# Mutating a helical minibinder against ribosomal protein uL24

The starting design is a 93-residue helical minibinder that lies across the strands and loops of large ribosomal subunit protein uL24, from Ruthia magnifica subsp. Calyptogena magnifica. All complexes here are models, and the binding outcomes drawn from them are predictions, not measurements.

Target sequence: MKKIKLNDEVIIITGKNKDSTGAVIKVLDSKVLVEGLNLAKKHVRSNPNAGVTGGITEIEVPLAVSNVAIYNSATKKADRVGIRTNKDGIKERFFKSNNEVIV

Starting design: MKDPRRFFRNLDKFLKVLKRSKDKEVKKIVRRILALIRYYAFLEGSDDKLSREDLEDFLEFIEESLEFVRKYIKNKKDVKELEKLIKEIKKAI

Structure prediction before any mutation:
């Protein structure tokens, strides 16, 4: 079971963007794409089929997974992912700081 | 890989159905799909053309996103329409 998954809220723990949060929208081997974070201006071609006007736009650049942590919105802090078996025998992820389930 | 235009046309329809909801969690998903659309539009405009794997990865995000927000969409007809559109997006790969 992967610790960081699509749609997880994560926080940047190092570098210029430290403490910024966002949701994971793409998982690569050692990197993740996080919505709204690590933006760079890129020239994008117009693509009417995708509703893209084109020109200079901000695009999320992949982040090293080692630079992010799961974000616990209840504690408002970076947290660690634990894995446990629930009452139904199904593995689930949980926030180590408060034992709440990561949905 | 075929022409990705059909993929993105059906994805645009998928977004329009999602946008019928005013739910905060559904709005977040719309924003995330839009960010990926821009990301893949950038890749398409570079020397790195979109691969079948790229479209399959995008579909995975779309599928996971519907499962994430299904419970926040009250209109059952919209959920069924979203499921139909996922099938059409998959056929475009």
């Amino acid at each position: 079971m992967k610790k960081i998954k699509l749609n997880d809220e994560v926080i940047i723990i190092t570098g210029k963007n430290k403490d910024s949060t966002g949701a994971v929208i793409k998982v690569l081997d050692s990197k993740v794409l996080v919505e709204g974070l690590n933006l760079a201006k890129k020239h994008v071609r117009s693509n009417p089929n995708a509703g893209v006007t084109g020109g200079i736009t901000e695009i999320e650049v992949p982040l090293a997974v080692s630079n992010v942590a799961i974000y616990n919105s209840a504690t408002k802090k970076a947290d660690r992912v634990g894995i446990r078996t629930n009452k139904d025998g199904i593995k689930e992820r949980f926030f180590k700081s408060n034992n709440e389930v990561i949905v | 890989m075929k022409d990705p235009r059909r993929f993105f046309r059906n994805l645009d329809k998928f977004l329009k159905v999602l946008k019928r909801s005013k739910d905060k969690e559904v709005k977040k998903i719309v924003r995330r799909i839009l960010a990926l659309i821009r990301y893949y539009a950038f890749l398409e405009g570079s020397d790195d053309k979109l691969s079948r794997e790229d479209l399959e990865d995008f579909l995975e995000f779309i599928e996971e996103s519907l499962e994430f927000v299904r419970k926040y969409i009250k209109n059952k007809k919209d959920v069924k329409e979203l499921e139909k559109l996922i099938k059409e997006i998959k056929k475009a790969i």

Binder helix 2 runs along the site, with Arg32 and Leu36 against target Ile25, and Tyr39 and Phe42 against target Ile59. From helix 3, Phe61 covers target Leu6, Asn7 and Ile25, while Asp57 forms a salt bridge with target Lys26. Binder Arg32 and Ser65 both hydrogen-bond to target Asn7, and helix 1 meets target Asn49 and Ala50.

Each step mutates the baseline, meaning the best design so far, and is compared with it.

## Step 1: F68R

Predicted binding with F68R improves. Phe68, on binder helix 3, has no consistent contact with the target. Arg68 lies against target Asn7 and hydrogen-bonds to the backbone of target Val103, and binder Leu36 gains contact with target Lys26. Arginine's reach and hydrogen-bond donors probably suit this polar edge better than a phenyl ring does. F68R enters the baseline.

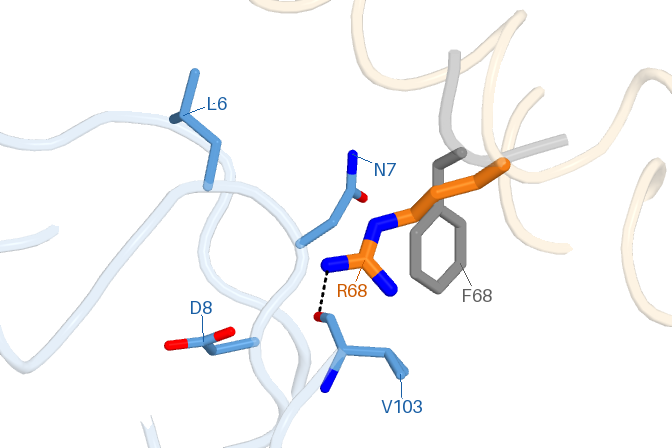
F68R, with the old side chain in gray, the new one in orange, and target Leu6, Asn7, Asp8 and Val103 in blue. These views use one predicted model apiece and draw its polar contacts as dashes; the text goes by what most predictions agree on, which may be fewer bonds.

## Step 2: F61K

The F61K variant's predicted affinity decreases sharply. Where Phe61 spans target Leu6, Asn7 and Ile25, lysine keeps only Leu6, and binder Leu36 also loses Ile25. A charged, flexible chain is probably a poor cover for this largely hydrophobic patch. The baseline keeps Phe61.

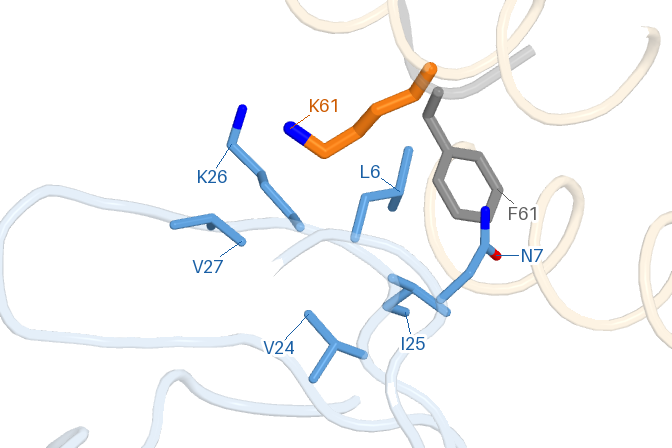
F61K beside target Leu6, Asn7, Ile25 and Lys26.

## Step 3: L36P/D47I/E64D

The computed outcome of L36P/D47I/E64D for target engagement is a large loss. Pro36 still meets target Ile25 but gives up target Lys26. Ile47, in a binder loop, gains target Asn47 and Ala50, and Asp64 hydrogen-bonds to target Asn7. Proline within helix 2 is the likeliest culprit, since it cannot donate a backbone hydrogen bond, but its effect is not isolated. The variant is dropped.

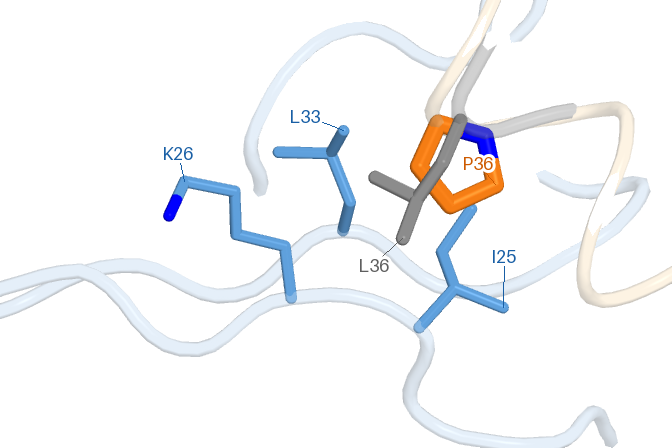
L36P beside target Ile25, Lys26 and Leu33.

## Step 4: F61S

Modeled binding with F61S worsens greatly. Serine finds a hydrogen bond to target Lys26 but abandons the ring's contacts with target Leu6, Asn7 and Ile25. As with lysine, the likely cost is lost hydrophobic packing, which a small polar side chain cannot replace. Phe61 stays.

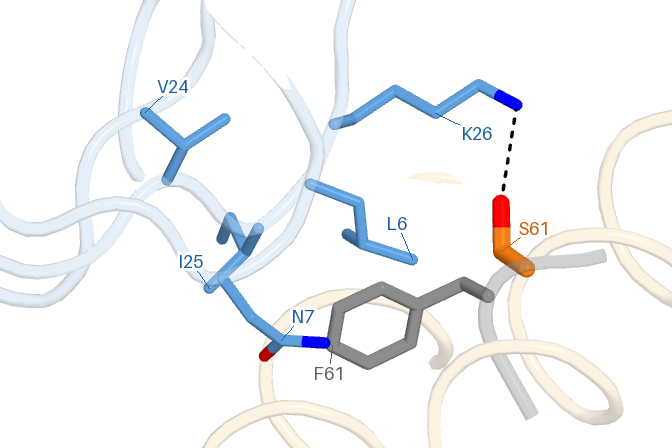
F61S with target Leu6, Asn7, Ile25 and Lys26.

## Step 5: F8L/A35L/A41G

The F8L/A35L/A41G variant's predicted affinity falls steeply. In the baseline, Phe8 on helix 1 meets target Ala50. On helix 2, Ala41 meets target Val52, and Ala35 grazes target Ile25, Glu35 and Glu60. The variant cannot be placed reliably on the target, so there are no new contacts to interpret. Leucine might crowd the interface, or glycine might loosen the helix, but both ideas are conjecture. All three mutations are discarded.

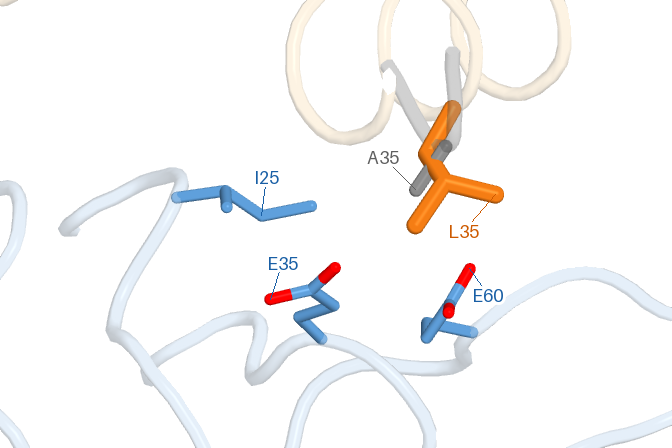
A35L near target Ile25, Glu35 and Glu60.

## Step 6: F61L

For engagement of the target, F61L brings essentially no predicted change. Leucine loses target Asn7 but keeps both target Leu6 and Ile25, suggesting that hydrophobic bulk matters more here than aromaticity. Binder Leu36 loses target Ile25, just as with F61K and F61S, so that loss alone is unlikely to explain their results. With no clear gain, the baseline stands.

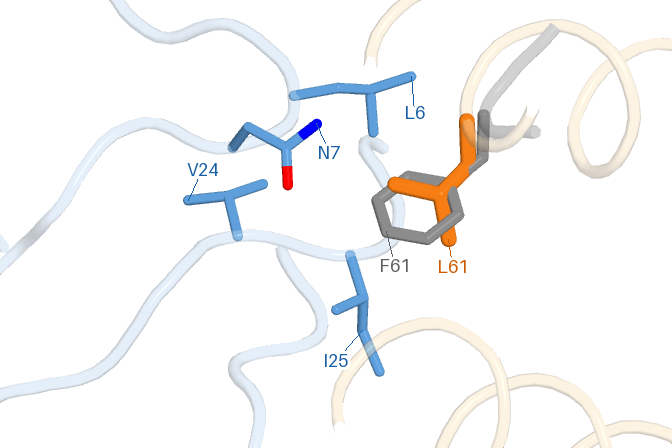
F61L beside target Leu6, Asn7, Val24 and Ile25.

## Step 7: R9S

Predicted binding with R9S holds. Arg9, on helix 1, only brushes target Asn49, and serine makes no lasting contact. The long, charged side chain apparently adds little at this fringe of the site. R9S is not carried forward.

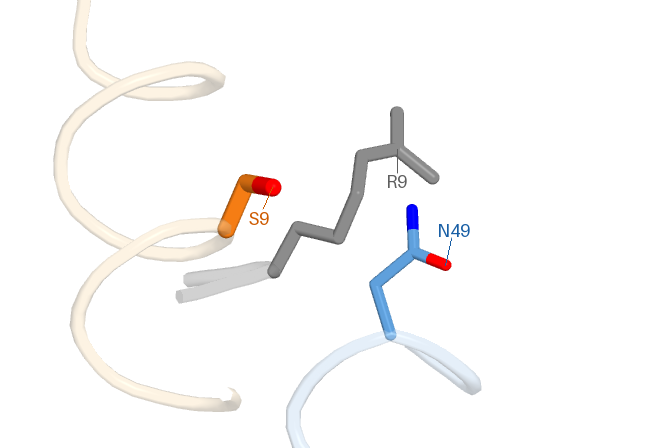
R9S near target Asn49.

## Step 8: F42Y/E44N/E64D

The F42Y/E44N/E64D variant's computed affinity increases. On helix 2, Tyr42 rests against target Lys42 and Ile59 as phenylalanine does, while Asn44 trades a faint contact with target Asn47 for one with target Arg45. On helix 3, Glu64 only skims target Leu6 and Asn7, whereas the shorter Asp64 hydrogen-bonds to that asparagine. This bond is a plausible source of the gain, though E64D is not tested alone. All three mutations join the baseline.

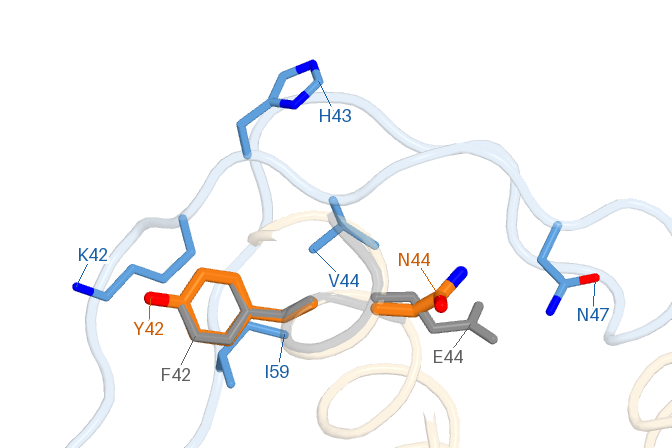
F42Y and E44N with target Lys42, Val44, Asn47 and Ile59.

## Step 9: G45E/F61H/S65Y

The predicted outcome of G45E/F61H/S65Y is a large loss of engagement. Glu45, in the binder loop, gains a salt bridge to target Arg45. However, the more polar His61 keeps only target Leu6, and the bulky Tyr65 lacks serine's hydrogen bond to target Asn7. Binder Arg32 loses its bond to that residue too. Disruption of this patch probably outweighs the new charge pair, and the baseline is unchanged.

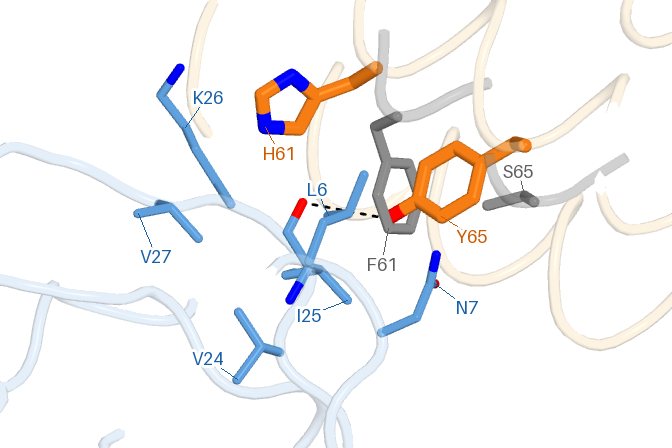
F61H and S65Y beside target Leu6, Asn7 and Ile25.

## Step 10: F61L

Modeled binding with F61L, now made on the baseline containing Asp64, holds. Leucine again bridges target Leu6 and Ile25 while letting go of target Asn7. This supports the idea that covering both aliphatic side chains is the main job of binder position 61. Phe61 is retained.

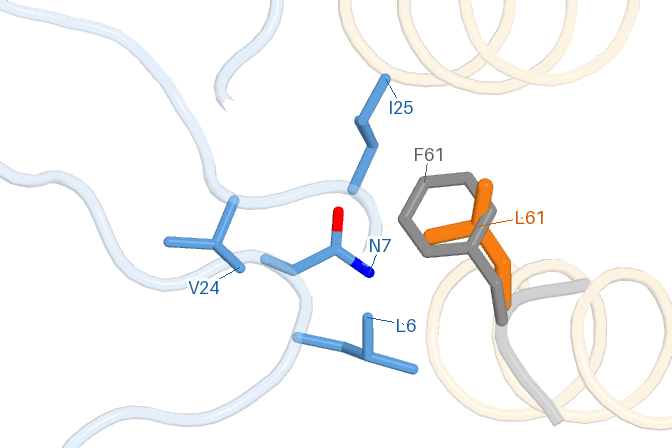
F61L with target Leu6, Asn7, Val24 and Ile25.

## Step 11: D47L

The D47L variant's predicted affinity increases. Asp47, in the binder loop, has no stable partner on the target, whereas leucine settles against target Asn47. The benefit probably comes from this added packing, since a nonpolar side chain can lie against even a polar residue. Removing a charge near the interface may also help. D47L joins the baseline.

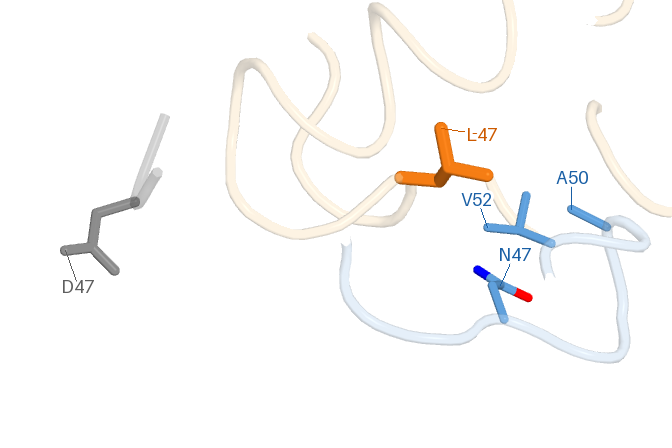
D47L, with the old binder laid onto the new pose, near target Asn47, Ala50 and Val52.

## Step 12: Y39H/F61L/D64L

For target engagement, the modeled result of Y39H/F61L/D64L is a loss. Tyr39 spans target Lys26, Leu33 and Ile59, of which the smaller histidine keeps only Leu33. Leu64 touches target Leu6 and Asn7 but cannot make aspartate's hydrogen bond, and binder Ser65 also loses its bond to Asn7. Because F61L alone is tolerated, suspicion falls on the other two mutations or on the combination. None is kept.

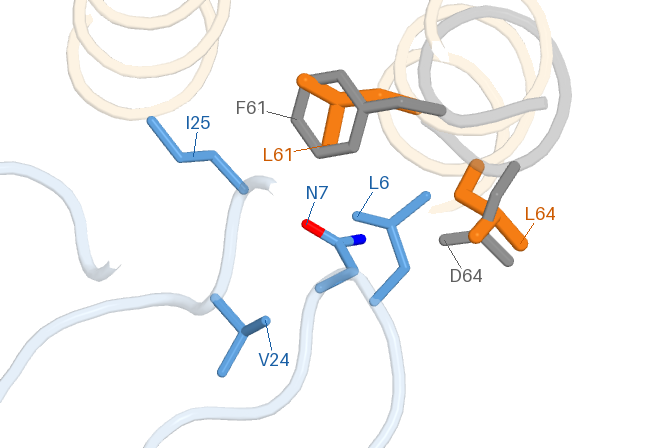
F61L and D64L beside target Leu6, Asn7 and Ile25.

## Step 13: R68A

Predicted binding with R68A worsens. In this baseline, Arg68 hydrogen-bonds to the backbones of target Leu6 and Val103 and leans on target Asn7. Alanine reaches none of them. These contacts appear to be worth more than any repulsion from nearby target Arg93, and Arg68 stays.

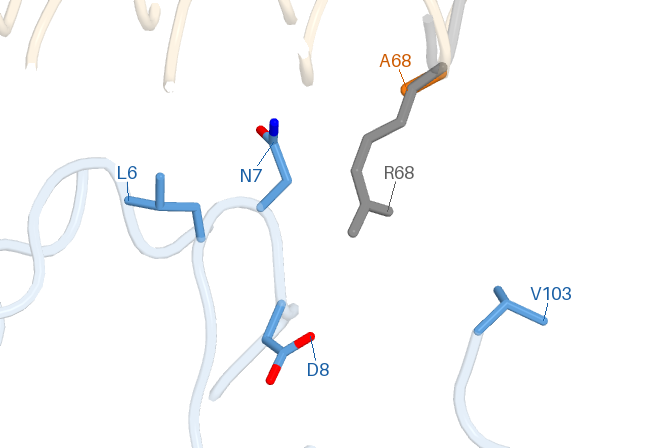
R68A with target Leu6, Asn7, Asp8 and Val103.

## Step 14: R9Y/A41E/S65A

The R9Y/A41E/S65A variant's computed affinity drops sharply. Tyr9 finds no regular partner, while Glu41 on helix 2 contacts target Val44 and Arg45 and hydrogen-bonds to target Asn47, which binder Leu47 no longer touches. Ala65 lacks the hydroxyl that bonds to target Asn7, and binder Arg32 loses its bond there as well. Either disturbance could contribute, and this step cannot separate them. The variant is set aside.

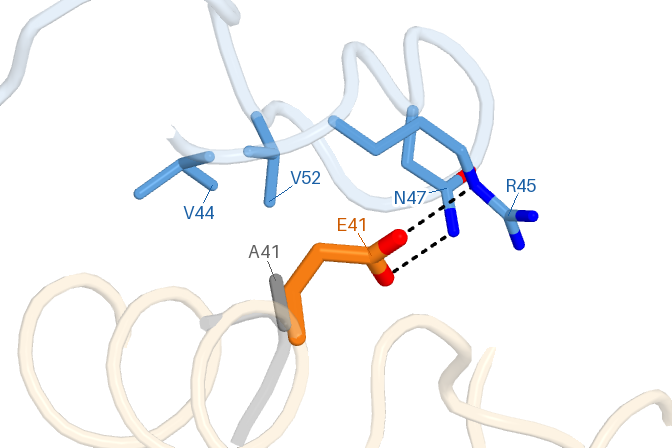
A41E beside target Val44, Arg45, Asn47 and Val52.

## Step 15: R32W

The predicted outcome of R32W for engagement is a large loss. Tryptophan preserves arginine's packing against target Ala23, Ile25 and Glu35, but the hydrogen bonds from binder positions 32 and 65 to target Asn7 both disappear. Bulk alone seems insufficient: this site probably needs arginine's polar tip, and perhaps its positive charge near target Glu35. Arg32 remains.

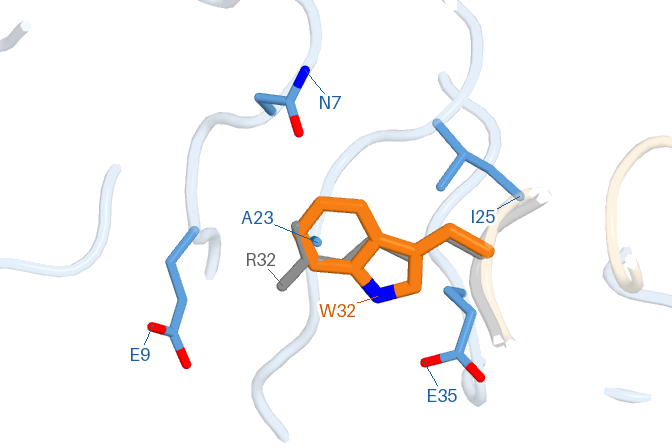
R32W among target Asn7, Glu9, Ala23, Ile25 and Glu35.

## Step 16: R70K

Computed binding with R70K holds. Neither side chain makes a persistent target contact from this position on helix 3, and the swap preserves the positive charge, so little effect is expected. The baseline keeps Arg70.

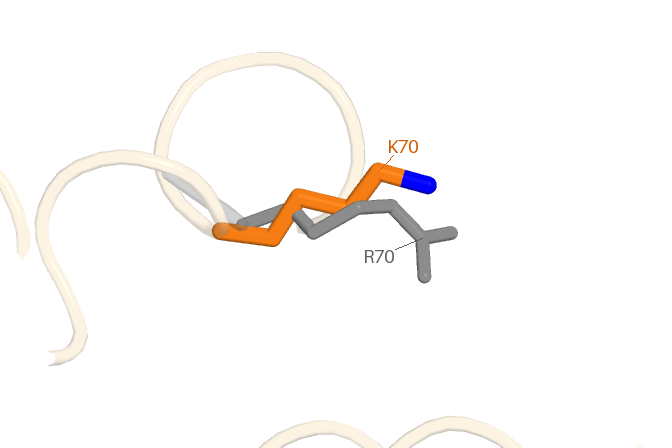
R70K, with no target residue close enough to be drawn.

## Step 17: I29E/R32S/L47I

The I29E/R32S/L47I variant's predicted affinity decreases. Glu29 on helix 2, like isoleucine, only grazes target Asn7. Ser32 loses arginine's hydrogen bond to that residue and most of its packing. Ile47 keeps target Asn47 and adds target Val52, and helix 1 gains contacts with target Gly51 and Val52. Losing Arg32 probably outweighs these additions, in line with step 15, though the mutations are not separated. The baseline stands.

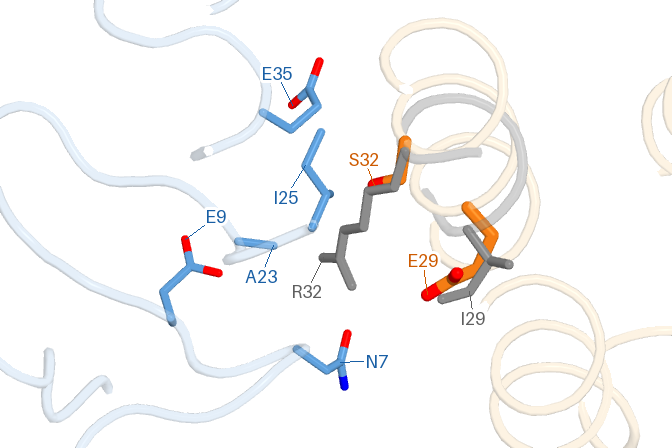
R32S and I29E near target Asn7, Ala23, Ile25 and Glu35.

## Step 18: Y42F

The modeled outcome of Y42F for engagement is essentially no change. Both rings sit against target Lys42 and Ile59, so the hydroxyl appears dispensable. This suggests that the gain in step 8 owes more to E64D, E44N or both than to F42Y. Tyr42 is retained.

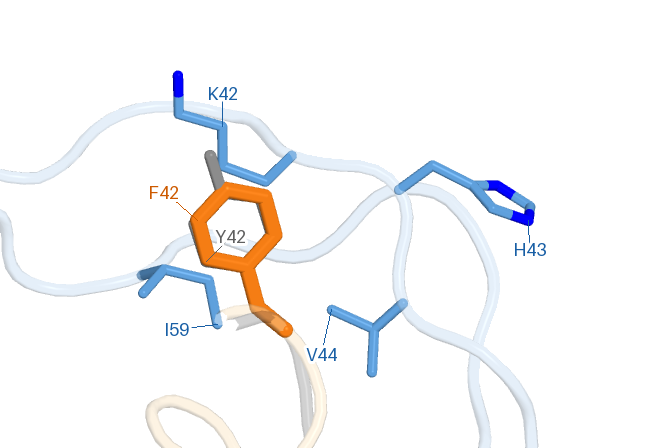
Y42F beside target Lys42, His43, Val44 and Ile59.

## The resulting design: F42Y/E44N/D47L/E64D/F68R

The best design overall combines the mutations from steps 1, 8 and 11. Its predicted binding is far better than that of the starting design, and its interface is modeled with confidence.

Final sequence: MKDPRRFFRNLDKFLKVLKRSKDKEVKKIVRRILALIRYYAYLNGSLDKLSREDLEDFLEFIEDSLERVRKYIKNKKDVKELEKLIKEIKKAI

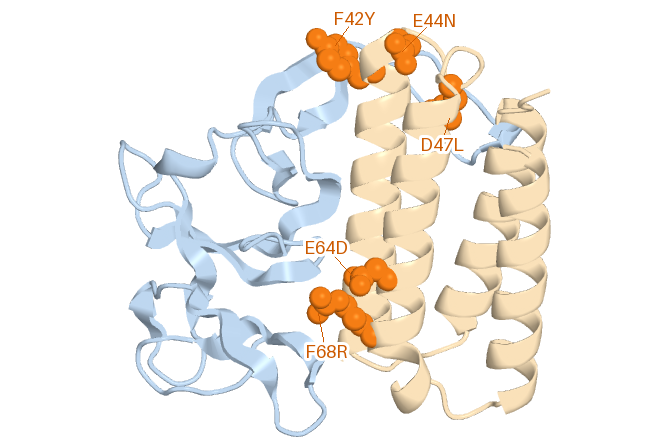
The final complex, with the target in pale blue, the binder in pale orange, and side chains that differ from the start as orange spheres.

## What this target wants from a binder

The predictions favor hydrophobic cover over target Leu6 and Ile25, next to hydrogen bonds around target Asn7. At binder position 61, phenylalanine or leucine supplies the cover. Arg32, Asp64 and Ser65 supply the bonds, although the evidence for the latter two comes only from combined mutations. Arg68 extends this polar network to the backbones of target Leu6 and Val103.

Farther along the binder, the models favor leucine over aspartate at loop position 47 and accept either phenylalanine or tyrosine at 42. The best design also keeps Leu36 and Tyr39 as packing residues, Tyr40 and Asp57 as polar partners for target Lys26, and Arg31 paired with target Glu35, though none of these is tested alone.

The predictions disfavor lysine or serine at binder position 61, tryptophan at 32 and alanine at 68. Proline within helix 2 is probably also best avoided. Positions 9 and 70 tolerate the single substitutions tried. New contacts elsewhere do not rescue any variant that loses hydrogen bonds to target Asn7, so the favored approach is to preserve that patch and add contacts from positions that are not yet engaged.